# Side-chain swaps in a nanobody modeled against Dielma fastidiosa RidA

The site on the enamine deaminase RidA (YjgF/YER057c/UK114 family) from Dielma fastidiosa posed a mixed chemical problem. Acidic and basic side chains lay among aromatic and aliphatic ones, spread over helix, strand and loop. A binder had to cover the oily patches without stranding the neighboring charges away from water or a partner. All structures here were modeled, and every statement about binding is a prediction from those models, not a measurement.

Target sequence: MIRKIDTKRESSRFVIHQGLAVFTGHISPFADDLRGQSEDILYRYEELMSKFNLKKENIIYYTAYLKDISKADEFNDVWNTWVIRHHEPAGIIVQAVPNQSLPYGDNVQLELSLIVAMEENDVEN

Starting nanobody: QVQLVESGGGSVQAGGSLRLSCAASGSISDFFSVAWFRQAPGKGREGVAVIISGRTRYDAVKGRFTISQDNAKNTLYLQMNSLKPEDTAMYYCAAEELIQPSPSAGEFQFTFYWGQGTQVTVSS

Here is the predicted structure of the unmutated complex.
Amino acid sequence: MIRKIDTKRESSRFVIHQGLAVFTGHISPFADDLRGQSEDILYRYEELMSKFNLKKENIIYYTAYLKDISKADEFNDVWNTWVIRHHEPAGIIVQAVPNQSLPYGDNVQLELSLIVAMEENDVEN
Amino acid sequence: QVQLVESGGGSVQAGGSLRLSCAASGSISDFFSVAWFRQAPGKGREGVAVIISGRTRYDAVKGRFTISQDNAKNTLYLQMNSLKPEDTAMYYCAAEELIQPSPSAGEFQFTFYWGQGTQVTVSS
């Protein structure tokens, strides 16, 4: 059975199915540079994962959509500091205009999507 | 339904200070996040500061603005110091609530509430 969280007409914020939580992309409207936006998005993910009893070390995949791919090292500096060592997920960084930048103007520089595995005792509920 | 009402806006000289307030009709401690946004004419709405899960996350203007909340008064604050002309904007209070509209279906929703805004004008 697919559980859907925060379903809108065209998509859900995330869905849970067969032990996986699959998140739509998240952006930050609060920071004016890529480093700050990266930190804010990751913090929001931590709080959201905690709310739904998802563990940071169980992240298995990420997709980072960068407005400017030449700044990938800046994102990686934040990501590599944040990710749990020896639990590094698979993932990809691509250049793209973030889907969720409106109505926040052109300042959105990163959209980040995650897939998180659930622990066995949380799947049955 | 939750209502958010901003106050404390006005005109001030550059270098001055203002304190914005946002009164909530419900319990502010129950929100997933509470935030201040601003929008200058001809620009997109941008985040200024946010509290997520009761913990202050960010102050987007490099330490000049401070977000805080008083749960007993159901009020969110924005202390604005060292104001600059580029801070001129309509300031909005926002809140994000996680609700379970159908407990038997196991569904959750994030509902956003926005205030009507309060104008801040900073003259040089």

Residues are numbered sequentially along each chain, without an antibody numbering scheme, and every swap was made in the nanobody.

In the starting model, the nanobody's A35, F37, V50 and Y58 gathered around target F30. Its F32 and I52 lay against the target helix bearing Y43, E47 and L48, while R57 formed a salt bridge with target D40. From CDR3, L98 met target K51 and F52, and F108 and F110 made backbone hydrogen bonds with target D6. This design served as the first lead.

Trial 1. S53G/T56R ranked better than the starting design. In CDR2, S53 had donated or accepted a hydrogen bond at target E47, whereas glycine only grazed that residue. Neither threonine nor arginine at 56 held a steady target contact in these models. The contacts therefore did not explain the gain, although it showed that a design could lose a hydrogen bond and still advance. Both swaps were carried forward.

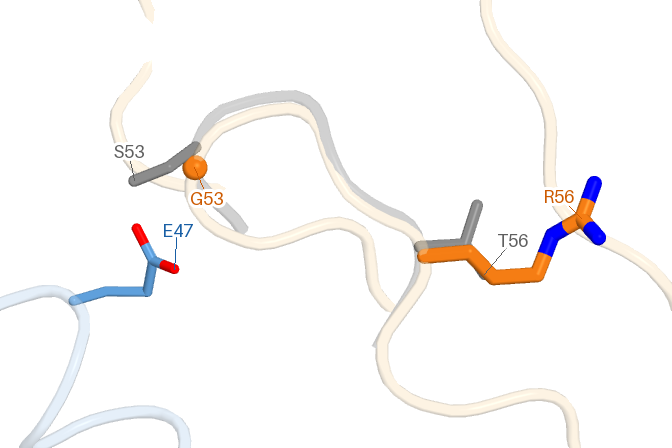
S53G/T56R near target E47, with old side chains in gray, new ones in orange and target residues in blue. Here and below, any dashes link polar atoms that lie close in one sampled model; the text goes by what most predictions agree on, which may be fewer bonds.

Trial 2. I52L/L98I outperformed the current lead in silico. L52 kept the contacts with target Y43 and E47, reached R44, and hydrogen-bonded to Y43 through its backbone. In CDR3, I98 covered target K51 and F52 as leucine had. The pose also shifted: the nanobody's F32 reached K51, G106 paired backbone to backbone with target I16, and E107 replaced E96 as the salt-bridge partner of target R13. R57 lost its hold on target E39. The gain may have come from this overall reseating, and could not be assigned to either swap. Both were kept.

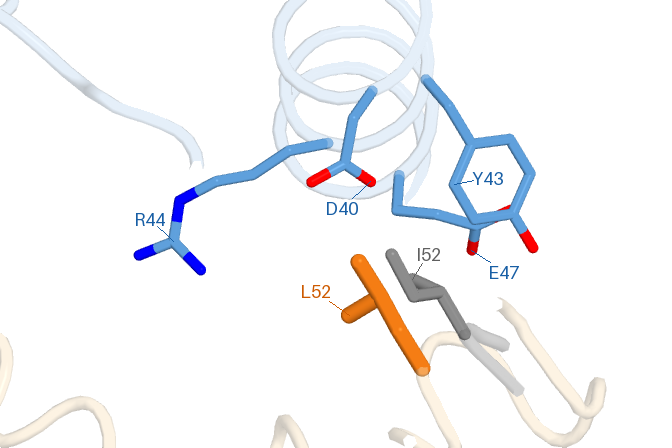
I52L beside target D40, Y43, R44 and E47.

Trial 3. G53H/E107Q was predicted to diminish binding sharply. Histidine at 53 added bulk but only brushed target E47. E107 had rested against target R13 and paired with its charge, while the neutral glutamine made no lasting contact. The pose moved, breaking the L52 hydrogen bond to Y43, the G106 pairing with I16 and the F32 contact with K51. Losing the charge was a plausible cause, but so was replacing a flexible glycine. The lead was unchanged.

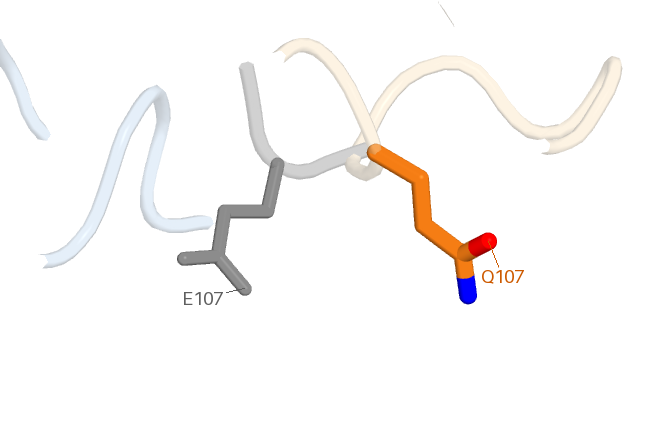
E107Q, with the old binder laid onto the new pose and no target residue close enough to be drawn.

Trial 4. R57Y/Y58R was predicted to boost binding. R57 gave up its salt bridge with target D40 and its contact with Y43, and tyrosine found no steady partner there. At 58, arginine preserved the tyrosine's contacts with target F30 and A31, traded a hydrogen bond to the G36 backbone for one to the P29 backbone, and added a salt bridge with D32. The backbone of nanobody G54 also bonded to Y43. Arginine probably suited this loop because its long stem could cover nonpolar surface while its tip reached an acid, though it was not tested alone. This design became the current lead.

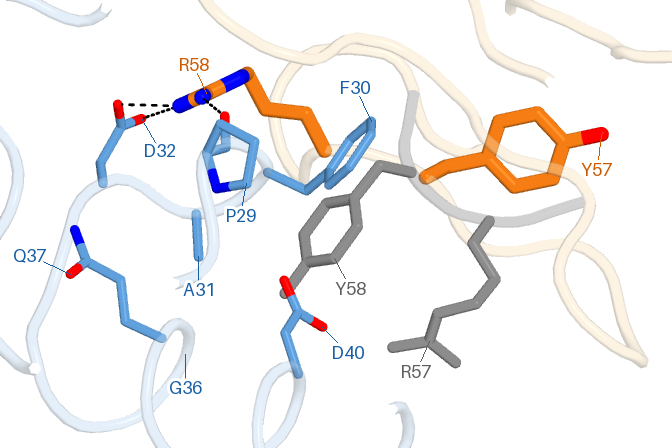
R57Y/Y58R with target P29, F30, A31, D32, G36, Q37 and D40.

Trial 5. G106Q/F108Y ranked about level with the current lead. Q106 retained the backbone pairing with target I16 and added a hydrogen bond to H17. Y108, like phenylalanine, paired with the backbone of target F14 and nestled among F14, I16 and F52. Main-chain bonds can survive a change of side chain, which may be why so little changed. Neither swap was kept.

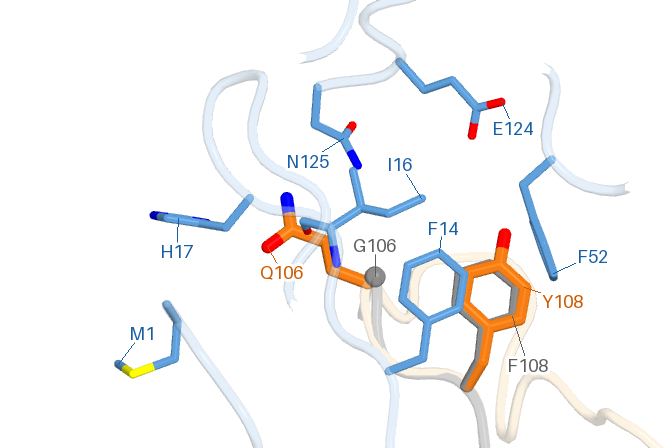
G106Q/F108Y near target F14, I16, H17 and F52.

Trial 6. G54Q/F110Y left predicted binding essentially unchanged. Q54 kept the backbone bond to target Y43 and also leaned on that residue. Y110 kept the backbone pairing with target S12 and the contacts with F14, H26 and L48, lost contact with R13, and gained a hydrogen bond to H26. A new polar bond must repay the cost of shedding water, so it can bring little net benefit. The lead stood.

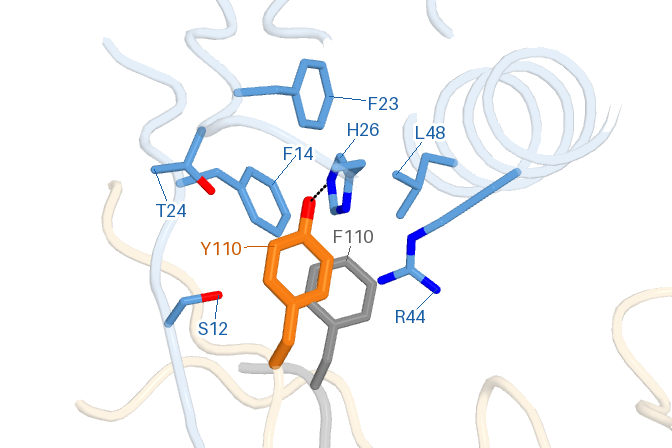
F110Y among target S12, F14, H26, R44 and L48.

Trial 7. V50I/L52P underperformed in silico. I50 met target F30 just as valine had. P52, however, touched only target E47, losing leucine's contacts with Y43 and R44 and the backbone bond to Y43. Framework R45 also stopped resting against target P103. Proline has a short reach, a constrained backbone and no amide hydrogen, making it the likelier culprit. The pair was dropped.

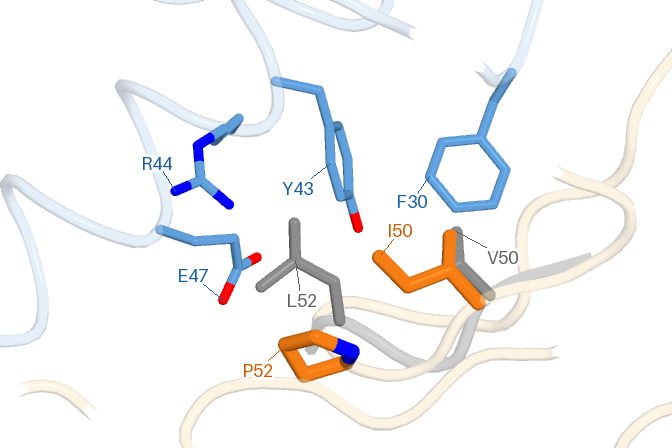
V50I/L52P with target F30, Y43, R44 and E47.

Trial 8. A105S/Q109E made no appreciable difference to the ranking. Alanine at 105 had no steady contact, and serine merely skimmed target I16. Glutamate at 109 stayed at the fringe of target R13, as glutamine had, and formed no salt bridge. Nanobody E107 meanwhile lost its packing against R13. Placing an acid near a base was evidently not enough, and the lead remained.

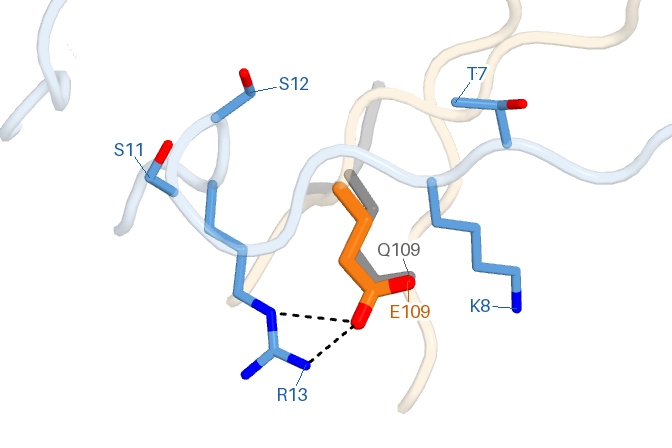
Q109E near target S11, S12 and R13.

Trial 9. R56T/F108Y ranked worse. In the current lead, R56 formed a salt bridge with target D40 and lay against Y43, but the shorter threonine scarcely reached D40. Y108 still touched target F52, yet left F14 and I16 and paired with the backbone of D6 instead. Nanobody F110 also lost target H26. Since the same tyrosine had stayed in place in trial 5, its effect seemed to depend on context. Both swaps were rejected.

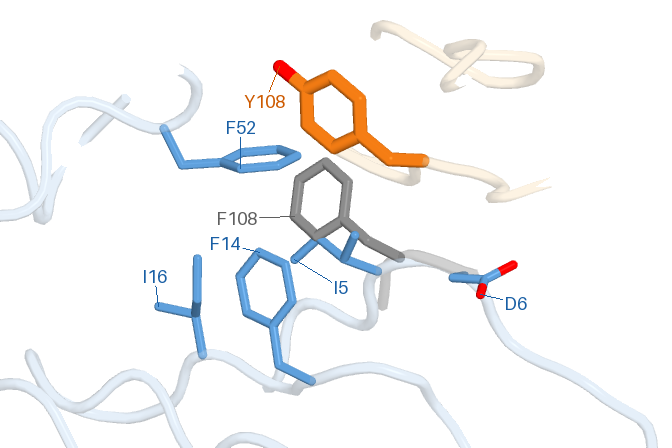
F108Y with target I5, D6, F14, I16 and F52.

Trial 10. L52I/F110L performed on a par with the current lead in silico. I52 reproduced leucine's contacts, including the backbone bond to target Y43, so those did not require leucine. L110 held the S12 backbone pairing and the L48 contact but no longer reached target R13, F14 or H26. Nanobody F32 exchanged target K51 for R44. A smaller hydrophobic side chain thus seemed adequate at 110, though the design was not adopted.

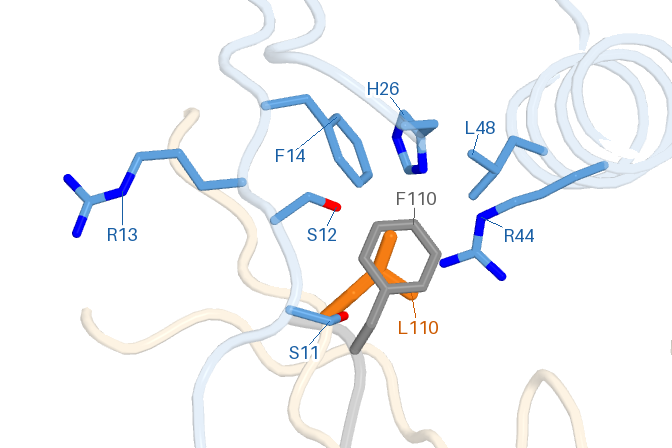
F110L near target S12, R13, F14, H26 and L48.

Trial 11. R56T/S102D had no clear effect on predicted binding. Threonine again lost the salt bridge with target D40 and made only glancing contact with D40 and Y43. Position 102 in CDR3 had no steady partner as serine or aspartate. The R56 bridge therefore looked dispensable here, and its loss alone was unlikely to explain trial 9. The lead was retained.

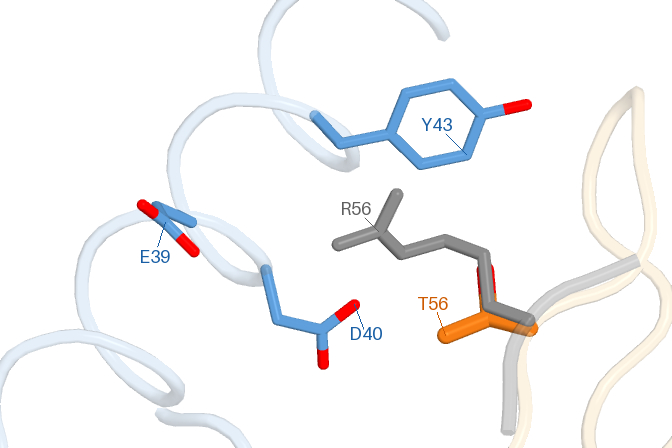
R56T beside target E39, D40 and Y43.

Trial 12. F32A/F108L ranked far worse. F32 in CDR1 had spanned target E47, L48 and K51, and alanine held none of them. L108 kept target F52 but abandoned F14 and I16 for I5 and the D6 backbone. As the pose shifted, G106 lost I16, E96 took R13 back from E107, and F110 moved onto target I5 and D6, much like the starting arrangement. Removing both rings probably undermined the seating on helix and strand, but their separate contributions were unresolved. The pair was discarded.

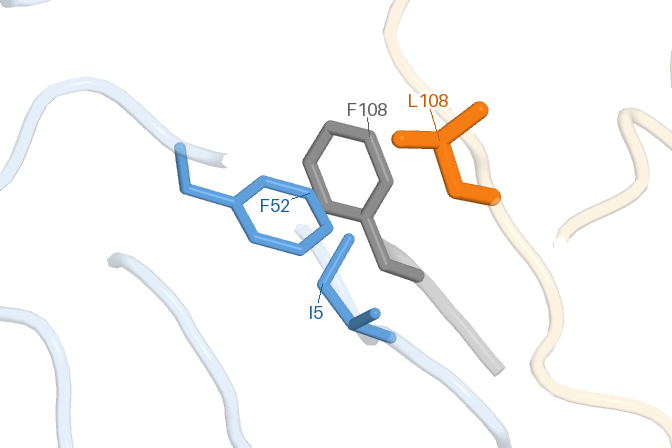
F108L near target I5 and F52, with the old binder laid onto the new pose.

Trial 13. L52I/A105S ranked much the same as the current lead. Isoleucine again covered target Y43, R44 and E47 and kept the backbone bond, while S105 just brushed target I16. Together with trial 10, this suggested that either branched side chain could fill position 52. Neither swap was carried forward.

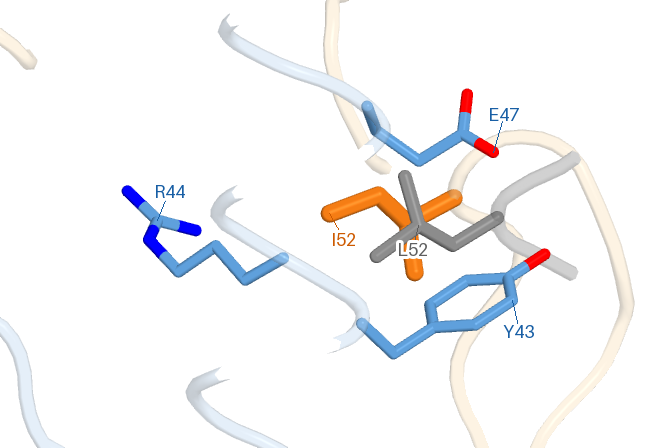
L52I against target Y43, R44 and E47.

Trial 14. G53V/R56L was predicted to diminish binding. Valine made firmer contact with target E47 than glycine had, and L56 kept Y43 but could not form the salt bridge with D40. The L52 backbone bond to Y43 disappeared, as did the packing of E107 against target R13. That L52 bond had also vanished with histidine at 53, hinting that bulk there disturbed CDR2, although both trials included another swap. The lead held.

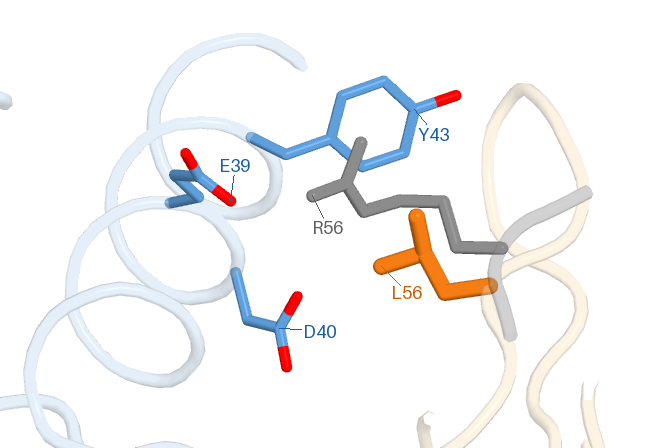
R56L beside target E39, D40 and Y43.

Trial 15. S104E/A105I neither gained nor lost appreciable ground in silico. These CDR3 positions had no steady target contact before or after, so the added charge and hydrophobic bulk apparently had nothing to engage. The swaps were not kept.

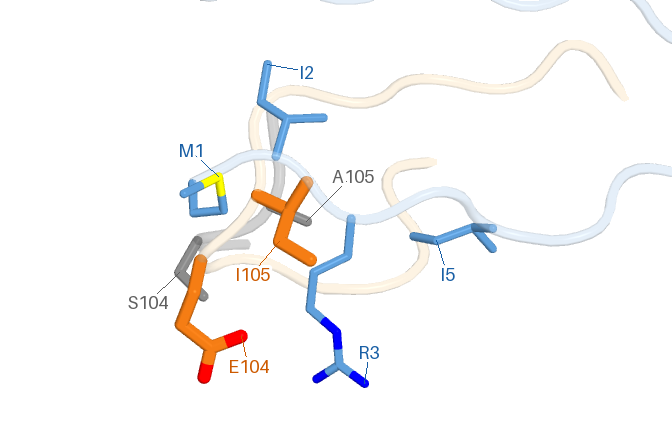
S104E/A105I with target M1, I2, R3 and I5.

The best design overall was the one from trial 4, carrying I52L/S53G/T56R/R57Y/Y58R/L98I. It ranked far better than the start, and its interface was predicted with confidence.

Final nanobody: QVQLVESGGGSVQAGGSLRLSCAASGSISDFFSVAWFRQAPGKGREGVAVILGGRRYRDAVKGRFTISQDNAKNTLYLQMNSLKPEDTAMYYCAAEEIIQPSPSAGEFQFTFYWGQGTQVTVSS

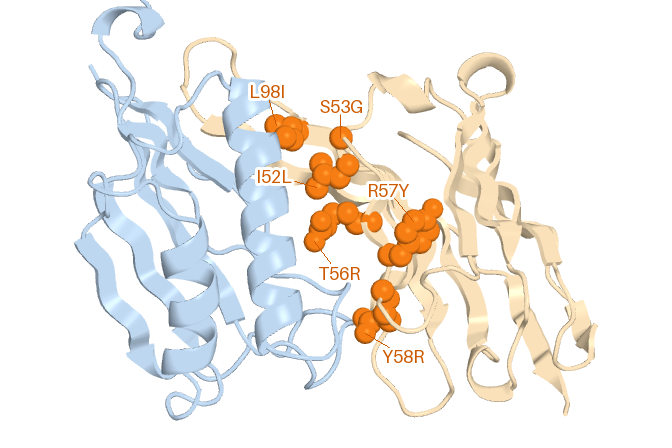
The whole final complex, with the target in pale blue, the binder in pale orange and side chains that differ from the start as orange spheres.

For this target, the predictions favored a binder that held the strand, helix and loop together. Along the strand, nanobody positions 106, 108 and 110 paired with the backbones of target I16, F14 and S12. Phenylalanine at 108 was the most dependable choice, 110 accepted phenylalanine, tyrosine or leucine, and glutamate at 107 matched target R13. On the helix, the favored set was phenylalanine at 32, leucine or isoleucine at 52, glycine at 53 and a branched hydrophobic residue at 98, with E96 opposite target R44. Around target F30, the nanobody's A35, F37 and V50 supplied nonpolar cover, and arginine at 58 reached on to target D32. Arginine at 56 complemented target D40 but appeared optional.

The predictions argued against proline at 52, bulk at 53, neutralizing E107, and shrinking the rings at 32 and 108 together, with the caveat that each was tested in a pair. Extra hydrogen bonds from 106 or 110, and new side chains at the loosely engaged positions 102, 104, 105 and 109, offered no predicted advantage.